Reviewing a minibinder against a bacterial DUF7689 domain

The surface the binder covers on this target, a bacterial DUF7689 domain-containing protein, is built from short helices, loops and the edges of strands. A hydrophobic patch near the N-terminus adjoins a tryptophan and a proline-containing stretch further along the chain, with acidic side chains around the rim. The binder is a helical miniprotein of 67 residues. All structures and outcomes here are model-based predictions, and none has been tested by experiment.

Target sequence: MKDRFEKEVVSILPESIKIVELPPGEKHQYNCFAYALDLHDDIEPFKDGFVYSSFVKYLLDKNELEKISEMPQKGDIVLYWNGNDLKHAGKVIDGDIVISKWSGGPLLEHSLLHVPVEYGDRIEYYRILSVSKIKQTLEQHKELNQP

Starting binder: QRRPDGRPTGPIFEFLLGTYPDLTAFTTEEELRELQRAAEELERRGVPAEEIIARLIATALAMYENR

A model of the two together, with the target as the first chain:
């Protein structure tokens, strides 16, 4: 089912949305937040490979990510808000081009707002200060990483 | 259908169905109504047609992957 949809979807994707990587196998699944935080290759601190919005919000509350109010740079995190709900995250590649993991699906390169409608259209940019600090925080506060 | 400048004529949802007819093979009737409502809302807000089309296709992909 998924393989057929992915094959057929390639033919209907607009030019602004490109598949970079097919979904990983179940043993190595990760989500948009894990990818954006550079945690997707390190499974030990979170069992299912998922980083949930609750943990990201904790990082924001503790200023462990630097908010960017100017032009974002390659590698900066883009967060997508629908109202007060943090719905999605990706990494800036160039200008308004983002790379992001869509749920359990593929890794995609796309224009900033060319995302599912439910992801919203309020955008914020952040910069990782220390990946090792984020890993340490996740290991020390695993209970904060909940659906 | 398109104007000479490449912009769609008429409602964007109808353009989407005409341009991407396989979309109906991957969505339920309820999901199609949701896509139509989203298209109408984005049109009302003045969102550019290219962005609306991309967002609707992205939404359909997300709906399908979440089933």
């Amino acid at each position: 089912m998924k393989d057929r949809f992915e094959k057929e979807v390639v033919s209907i994707l607009p030019e602004s949305i490109k598949i970079v990587e097919l979904p990983p196998g179940e043993k190595h699944q990760y989500n948009c937040f894990a990818y954006a935080l550079d945690l997707h290759d390190d499974i030990e601190p979170f069992k299912d490979g998922f980083v949930y919005s609750s943990f990201v919000k904790y990082l924001l509350d503790k200023n462990e990510l630097e908010k960017i109010s100017e032009m974002p740079q390659k590698g900066d995190i883009v967060l997508y808000w629908n109202g007060n709900d943090l719905k999605h995250a990706g990494k800036v590649i160039d200008g308004d081009i983002v790379i992001s993991k869509w749920s359990g699906g593929p890794l995609l390169e796309h224009s900033l707002l060319h995302v599912p409608v439910e992801y919203g259209d309020r955008i914020e940019y952040y910069r990782i200060l220390s990946v090792s600090k984020i890993k340490q925080t996740l290991e020390q506060h695993k209970e904060l990483n909940q659906p | 259908q398109r104007r000479p400048d490449g912009r769609p004529t008429g409602p964007i949802f109808e353009f989407l169905l005409g341009t991407y007819p396989d979309l109906t093979a991957f969505t339920t009737e309820e999901e199609l109504r949701e896509l139509q409502r989203a298209a109408e809302e984005l049109e009302r807000r003045g969102v550019p047609a290219e962005e609306i089309i991309a967002r609707l296709i992205a939404t359909a992909l997300a709906m399908y992957e979440n089933r």

At the start, the binder's fourth helix supplies most of the interface, running across the target's Phe5, Val9, Pro14, Trp102 and the stretch from Leu113 to Gly120. The binder's Tyr20 and Phe26 meet the target's N-terminal helix, while its third helix reaches the target's Val117 and Asp121. Each design makes an edit to the binder and is compared with the incumbent, the best design so far, which at first is the starting sequence.

Taken on its own, Ala54Ile appears binding-neutral in the prediction. Ala54, in the binder's fourth helix, rests against the target's His114. Isoleucine keeps that contact and also reaches the target's Pro14. The site evidently has room for a branched hydrophobic side chain, but the added contact brings no clear benefit, and the starting design remains the incumbent.

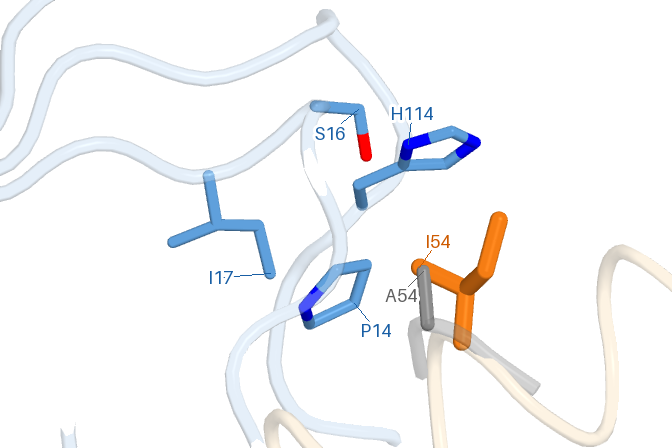
Ala54Ile near the target's Pro14, Ser16, Ile17 and His114, with the old side chain in gray, the new one in orange and target residues in blue. Here and below, any dashes link polar atoms that lie close in one sampled model; the text goes by what most predictions agree on, which may be fewer bonds.

The thing to know about Ala38Gln is that it is predicted to strengthen the interaction with the target. Position 38 lies in the binder's third helix and contacts the target's Val117 both before and after the edit. The longer glutamine may cover the valine more fully while leaving its amide in water, but with no new partner the contacts do not really explain the gain. Gln38 is carried forward in the new incumbent.

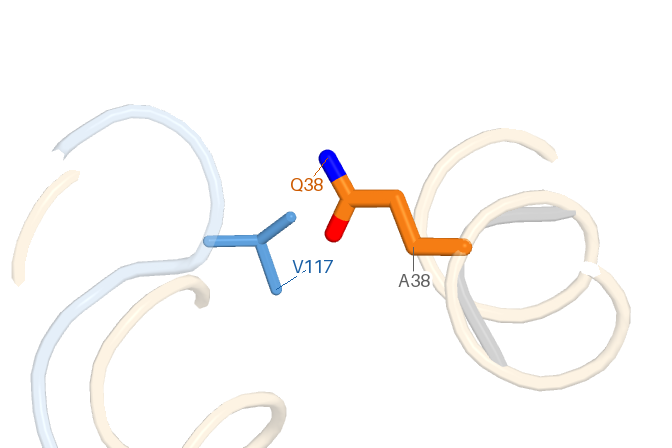
Ala38Gln beside the target's Val117.

Ala62Glu probably makes a far worse binder, according to the prediction. Ala62, in the fourth helix, sits against the target's Pro116, and with glutamate there the model finds no reliable placement for the binder. An added negative charge near the target's Glu118 could be unwelcome in this particular sequence, but there are no dependable new contacts to check that against. The incumbent keeps Ala62.

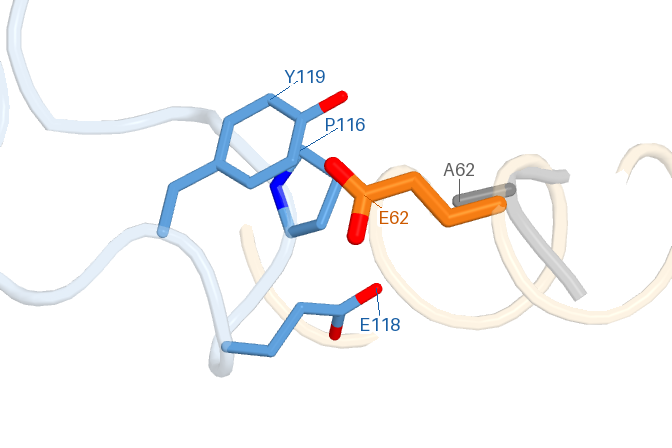
Ala62Glu, with the variant laid onto the incumbent's pose, near the target's Pro116, Glu118 and Tyr119.

The Glu65Phe substitution enhances predicted affinity for the target. Near the end of the fourth helix, Glu65 is in a mixed electrostatic position, forming a salt bridge with the target's Lys2 while lying close to the like charge of Glu6. Phenylalanine gives up both and settles against the target's Phe5, Trp102, Gly105 and Pro106. The likely reason for the gain is that an aromatic ring suits this largely nonpolar surface better than a carboxylate does. Nearby contacts shift too: the binder's Phe26 leaves the target's Phe5 and picks up Val9 and Ile12, and the binder's Asp22 gains a hydrogen bond to the target's Ser11. The incumbent now carries Ala38Gln + Glu65Phe.

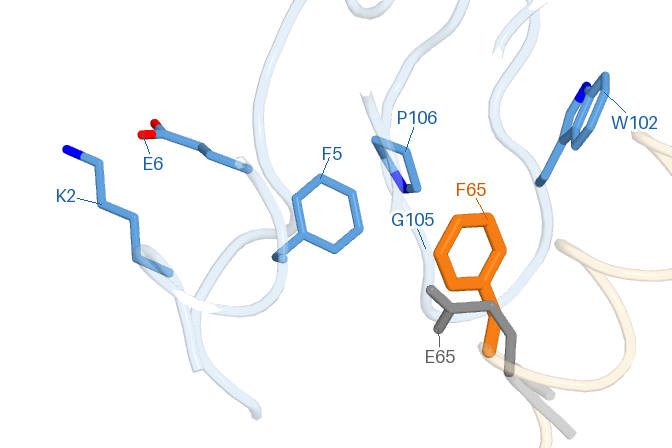
Glu65Phe among the target's Lys2, Phe5, Glu6, Trp102, Gly105 and Pro106.

Predicted affinity following Arg55Phe turns out far lower. Arg55, in the fourth helix, hydrogen-bonds to the backbone of the target's Val115, Pro116 and Gly120 and lies against Val117. A guanidinium group can donate to several backbone carbonyls at once, whereas a phenyl ring has no such donors. The variant cannot be placed on the target with confidence, plausibly because that anchor is gone. Arg55 stays.

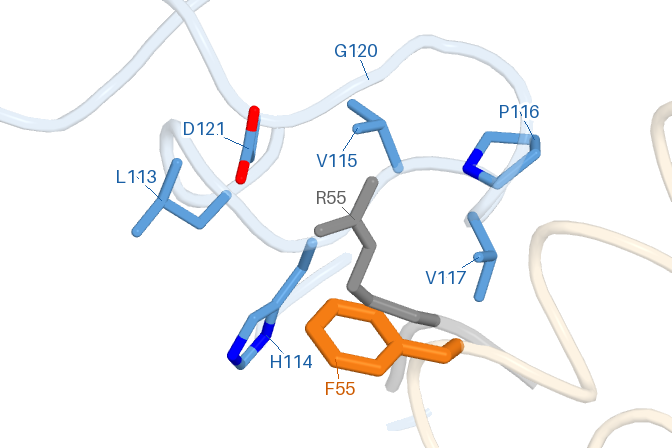
Arg55Phe beside the target's Leu113 to Val117, Gly120 and Asp121.

Once Tyr20Ser is made, the modelled interaction with the target is about as strong as in the incumbent. Tyr20, in a binder loop, leans on the target's Ile12, which the much smaller serine only grazes. The binder's Phe65 also loses contact with the target's Trp102. Neither loss has a clear cost, which suggests that the tyrosine ring is a peripheral part of the interface. The edit is not kept.

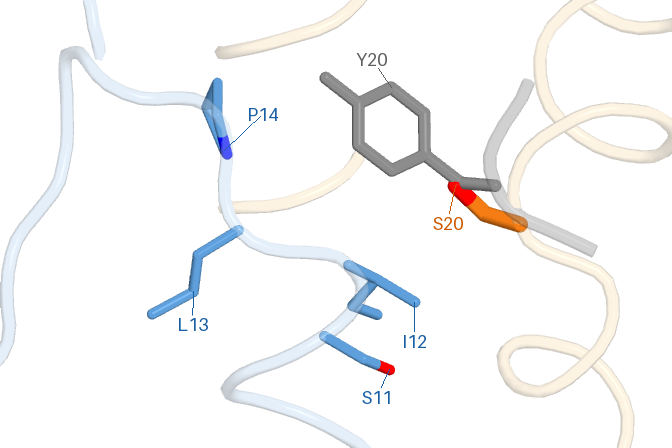
Tyr20Ser near the target's Ser11, Ile12, Leu13 and Pro14.

Considered alone, Ala58Met is predicted to disfavor binding. Ala58 sits in the middle of the fourth helix's contact face, against the target's Trp102, Val115 and Pro116. Methionine retains Trp102 and Val115, gives up Pro116, and extends to Ile17, Leu108 and His110. Around it, the binder's Arg55 loses its hydrogen bond to the Pro116 backbone, and its Gln38 and Glu51 come away from the target's Val117 and Leu113. The binder's Leu42 and Arg55 pick up other nonpolar contacts, apparently without making up the difference. The inference is that a small side chain here lets the helix seat closely, and extra bulk disturbs its neighbors. The incumbent keeps Ala58.

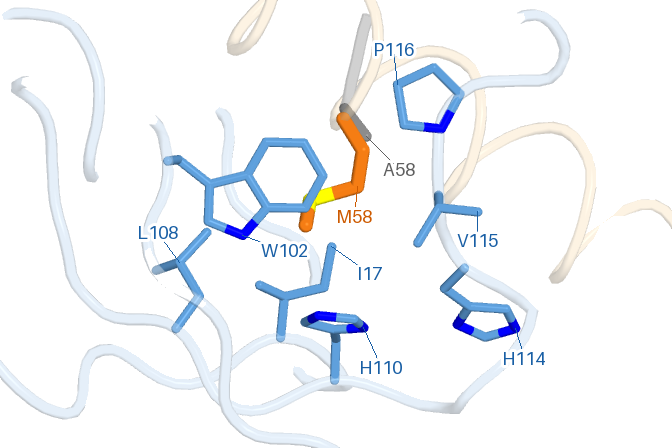
Ala58Met among the target's Ile17, Trp102, Leu108, His110, Val115 and Pro116.

The main point about Arg55Ile is that it greatly weakens the predicted interaction with the target. Isoleucine makes none of the arginine's backbone hydrogen bonds and only brushes the target's Leu113, Val115, Pro116 and Val117. The binder's Thr59 also loses its hydrogen bond to the Val117 backbone, and its Glu51 leaves the target's Leu113, although its Leu42 gains contact with Val117. With both an aromatic and an aliphatic replacement faring so poorly, the site seems to need arginine's long reach and donor groups. Arg55 is retained.

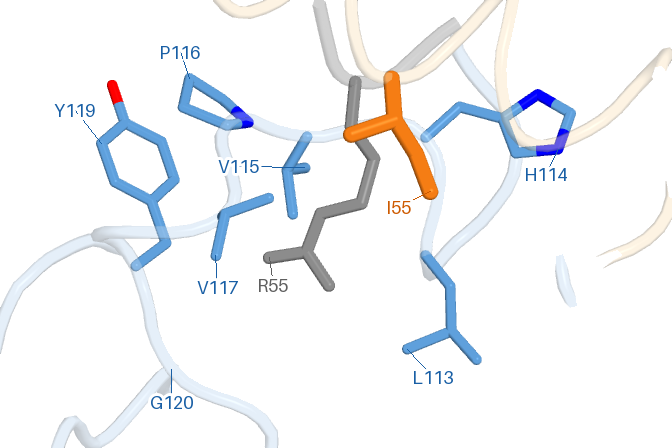
Arg55Ile beside the target's Leu113 to Val117, Tyr119 and Gly120.

Leu23Ala is expected to give a worse binder. Leu23, in the binder's second helix, makes only a glancing contact with the target's Ile12, and alanine makes no lasting contact at all. The wider changes are more telling. The binder's Asp22 loses its hydrogen bond to the target's Ser11, and its Phe26 and Leu61 lose Ile12 and Val9 respectively, both moving onto Phe5. The binder's Phe65 also reaches the target's Pro23. Bulk at binder position 23 may therefore help hold the neighboring side chains in place. The incumbent is unchanged.

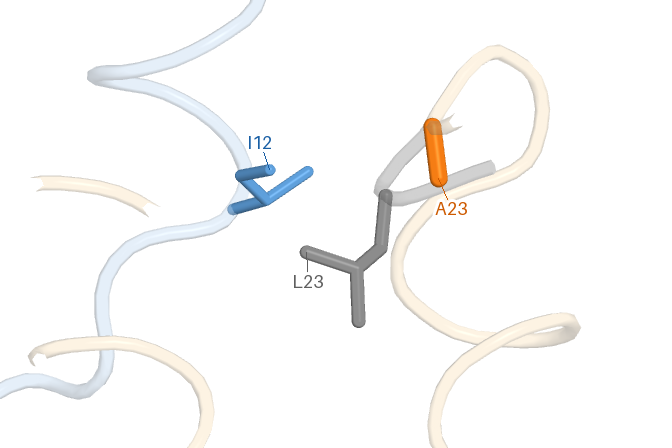
Leu23Ala near the target's Ile12.

The Ala54Ile substitution, now made alongside Gln38 and Phe65, is neutral with respect to predicted affinity. As before, isoleucine adds the target's Pro14 to the existing His114 contact. Elsewhere the binder gains contacts with the target's Val117 and Pro23 and loses ones with Val9, Ser11 and Leu113. The same result in two backgrounds suggests that position 54 tolerates the extra bulk without profiting from it, and alanine stays.

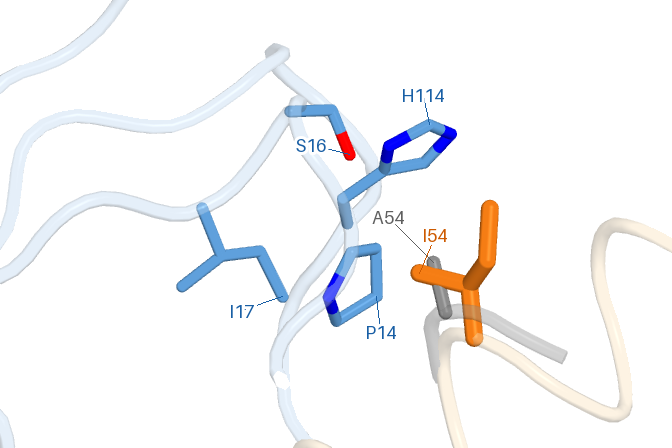
Ala54Ile in the updated binder, near the target's Pro14, Ser16, Ile17 and His114.

Computed affinity following Leu23Phe comes out essentially unchanged. Like leucine, phenylalanine only skims the target's Ile12, while the binder's Phe65 trades the target's Trp102 for Pro23. Read with the alanine result, this points to a supporting role that either large hydrophobic side chain can fill. The incumbent keeps Leu23.

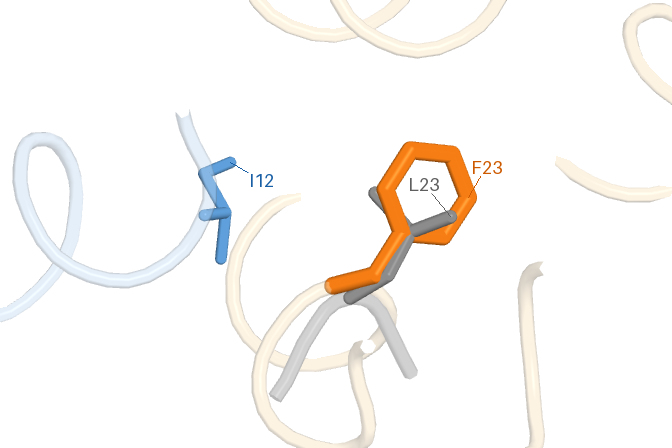
Leu23Phe near the target's Ile12.

Once Met63Arg is made, the predicted interaction with the target is strengthened. Met63, in the fourth helix, has no consistent contact with the target, whereas arginine reaches Glu118 and forms a salt bridge. A long, positively charged side chain suits this acidic rim, and the new pairing is a plausible source of the gain. The binder's Glu51 also picks up the target's His114, and its Leu61 leaves Trp102. The incumbent becomes Ala38Gln + Met63Arg + Glu65Phe.

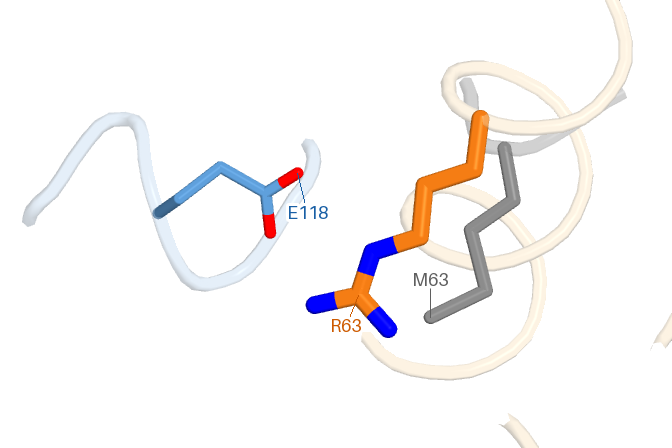
Met63Arg beside the target's Glu118.

Taken by itself on this incumbent, Ala62Glu appears binding-neutral in the model. Glutamate keeps alanine's contact with the target's Pro116 and adds Tyr119, while the binder's Arg63 loses its salt bridge to Glu118 and its Arg55 loses contact with the target's Leu113. The same edit was far worse earlier, so its effect depends on the surrounding sequence. With Glu65 gone and Arg63 present, this end of the helix is less negative and may accept an acid more easily, though the role of each change has not been isolated. Ala62 stays.

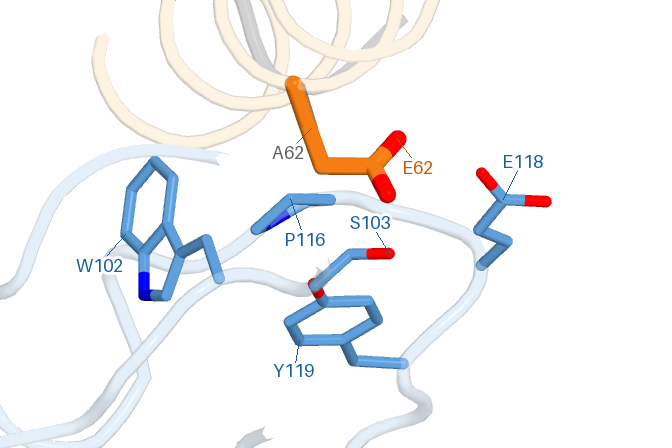
Ala62Glu in the updated binder, near the target's Trp102, Ser103, Pro116, Glu118 and Tyr119.

The thing to note about Pro11Ala is that it leaves the predicted interaction with the target about where it was. Position 11 is in a binder loop, and neither residue makes sustained contact with the target. The binder's Arg55 and Tyr64 lose contact with the target's Leu113 and Phe5, at no clear cost. The proline's rigidity seems to matter little to this interface, and the edit is not carried forward.

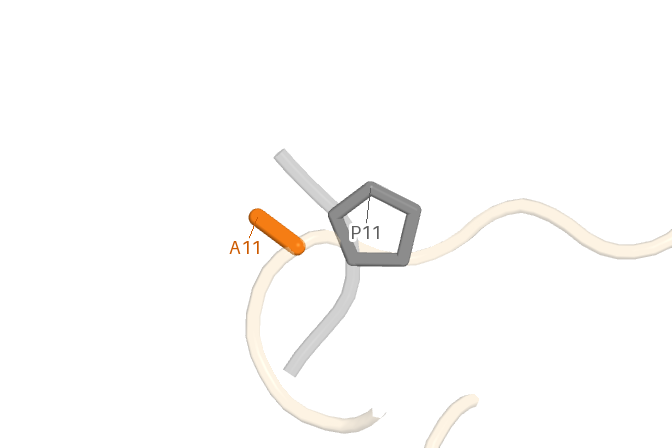
Pro11Ala, with no target residue close enough to be drawn.

Ala62Leu is probably a neutral change for predicted binding. Leucine keeps the contact with the target's Pro116 and spreads onto Trp102, Glu118 and Tyr119. As with glutamate in this background, the binder's Arg63 loses its salt bridge and its Arg55 leaves the target's Leu113. A larger residue at 62 appears to compete with Arg63, so that gains and losses roughly cancel. The incumbent stands.

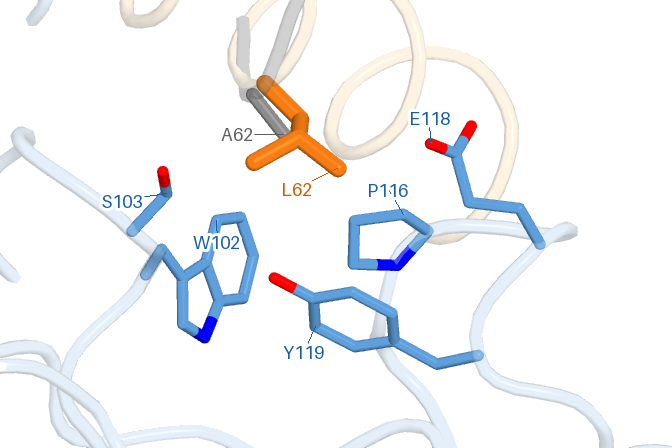
Ala62Leu near the target's Trp102, Ser103, Pro116, Glu118 and Tyr119.

The Phe65Lys substitution sharply reduces predicted affinity for the target. In the incumbent, Phe65 lies against the target's Gly105 and Pro106, while lysine finds no stable partner. Both charged residues seen at this position fare worse than phenylalanine, which suggests that the site favors a broad nonpolar face over a charge of either sign. Phe65 is kept.

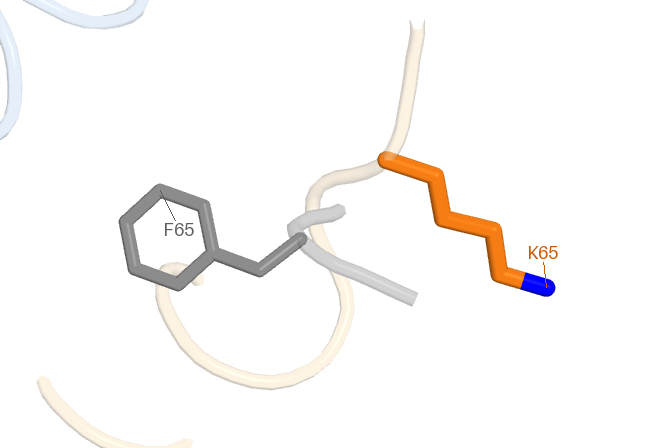
Phe65Lys, with the earlier binder laid onto the new pose and no target residue close enough to be drawn.

The best design overall is Ala38Gln + Met63Arg + Glu65Phe. It is predicted to bind far better than the starting design, and its interface is modelled with confidence.

Final binder: QRRPDGRPTGPIFEFLLGTYPDLTAFTTEEELRELQRQAEELERRGVPAEEIIARLIATALARYFNR

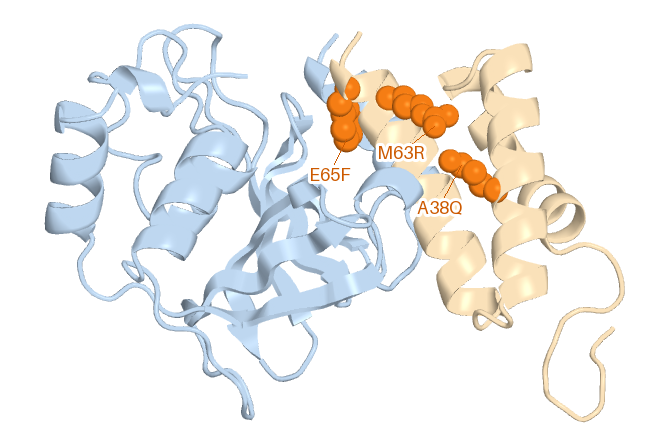
The whole final complex, with the target in pale blue, the binder in pale orange and the side chains that differ from the start as orange spheres.

Against this target, the predictions favor a closely seated helix anchored by the binder's Arg55, which hydrogen-bonds to the backbone of the target's Leu113, Val115, Pro116 and Gly120, with the binder's Thr59 bonding to the Val117 backbone. They favor a small residue at binder position 58 over the target's Trp102, Val115 and Pro116, an aromatic ring at 65 against Gly105 and Pro106, and a positive charge at 63 facing Glu118. Glutamine is preferred to alanine at 38, for reasons that remain unclear, and a large hydrophobic residue is preferred at 23. The binder's Phe26 and Leu61 cover the target's N-terminal hydrophobic patch and its Arg45 pairs with Asp121, but these positions were never varied.

Binder positions 11, 20 and 54 tolerate the replacements tried without any predicted gain. Alanine is the safest choice at 62, where larger residues come at the expense of the Arg63 salt bridge and glutamate is very costly in one background. The predictions argue against hydrophobic replacements for Arg55, methionine-sized bulk at 58, trimming 23 to alanine, and a charged side chain at 65.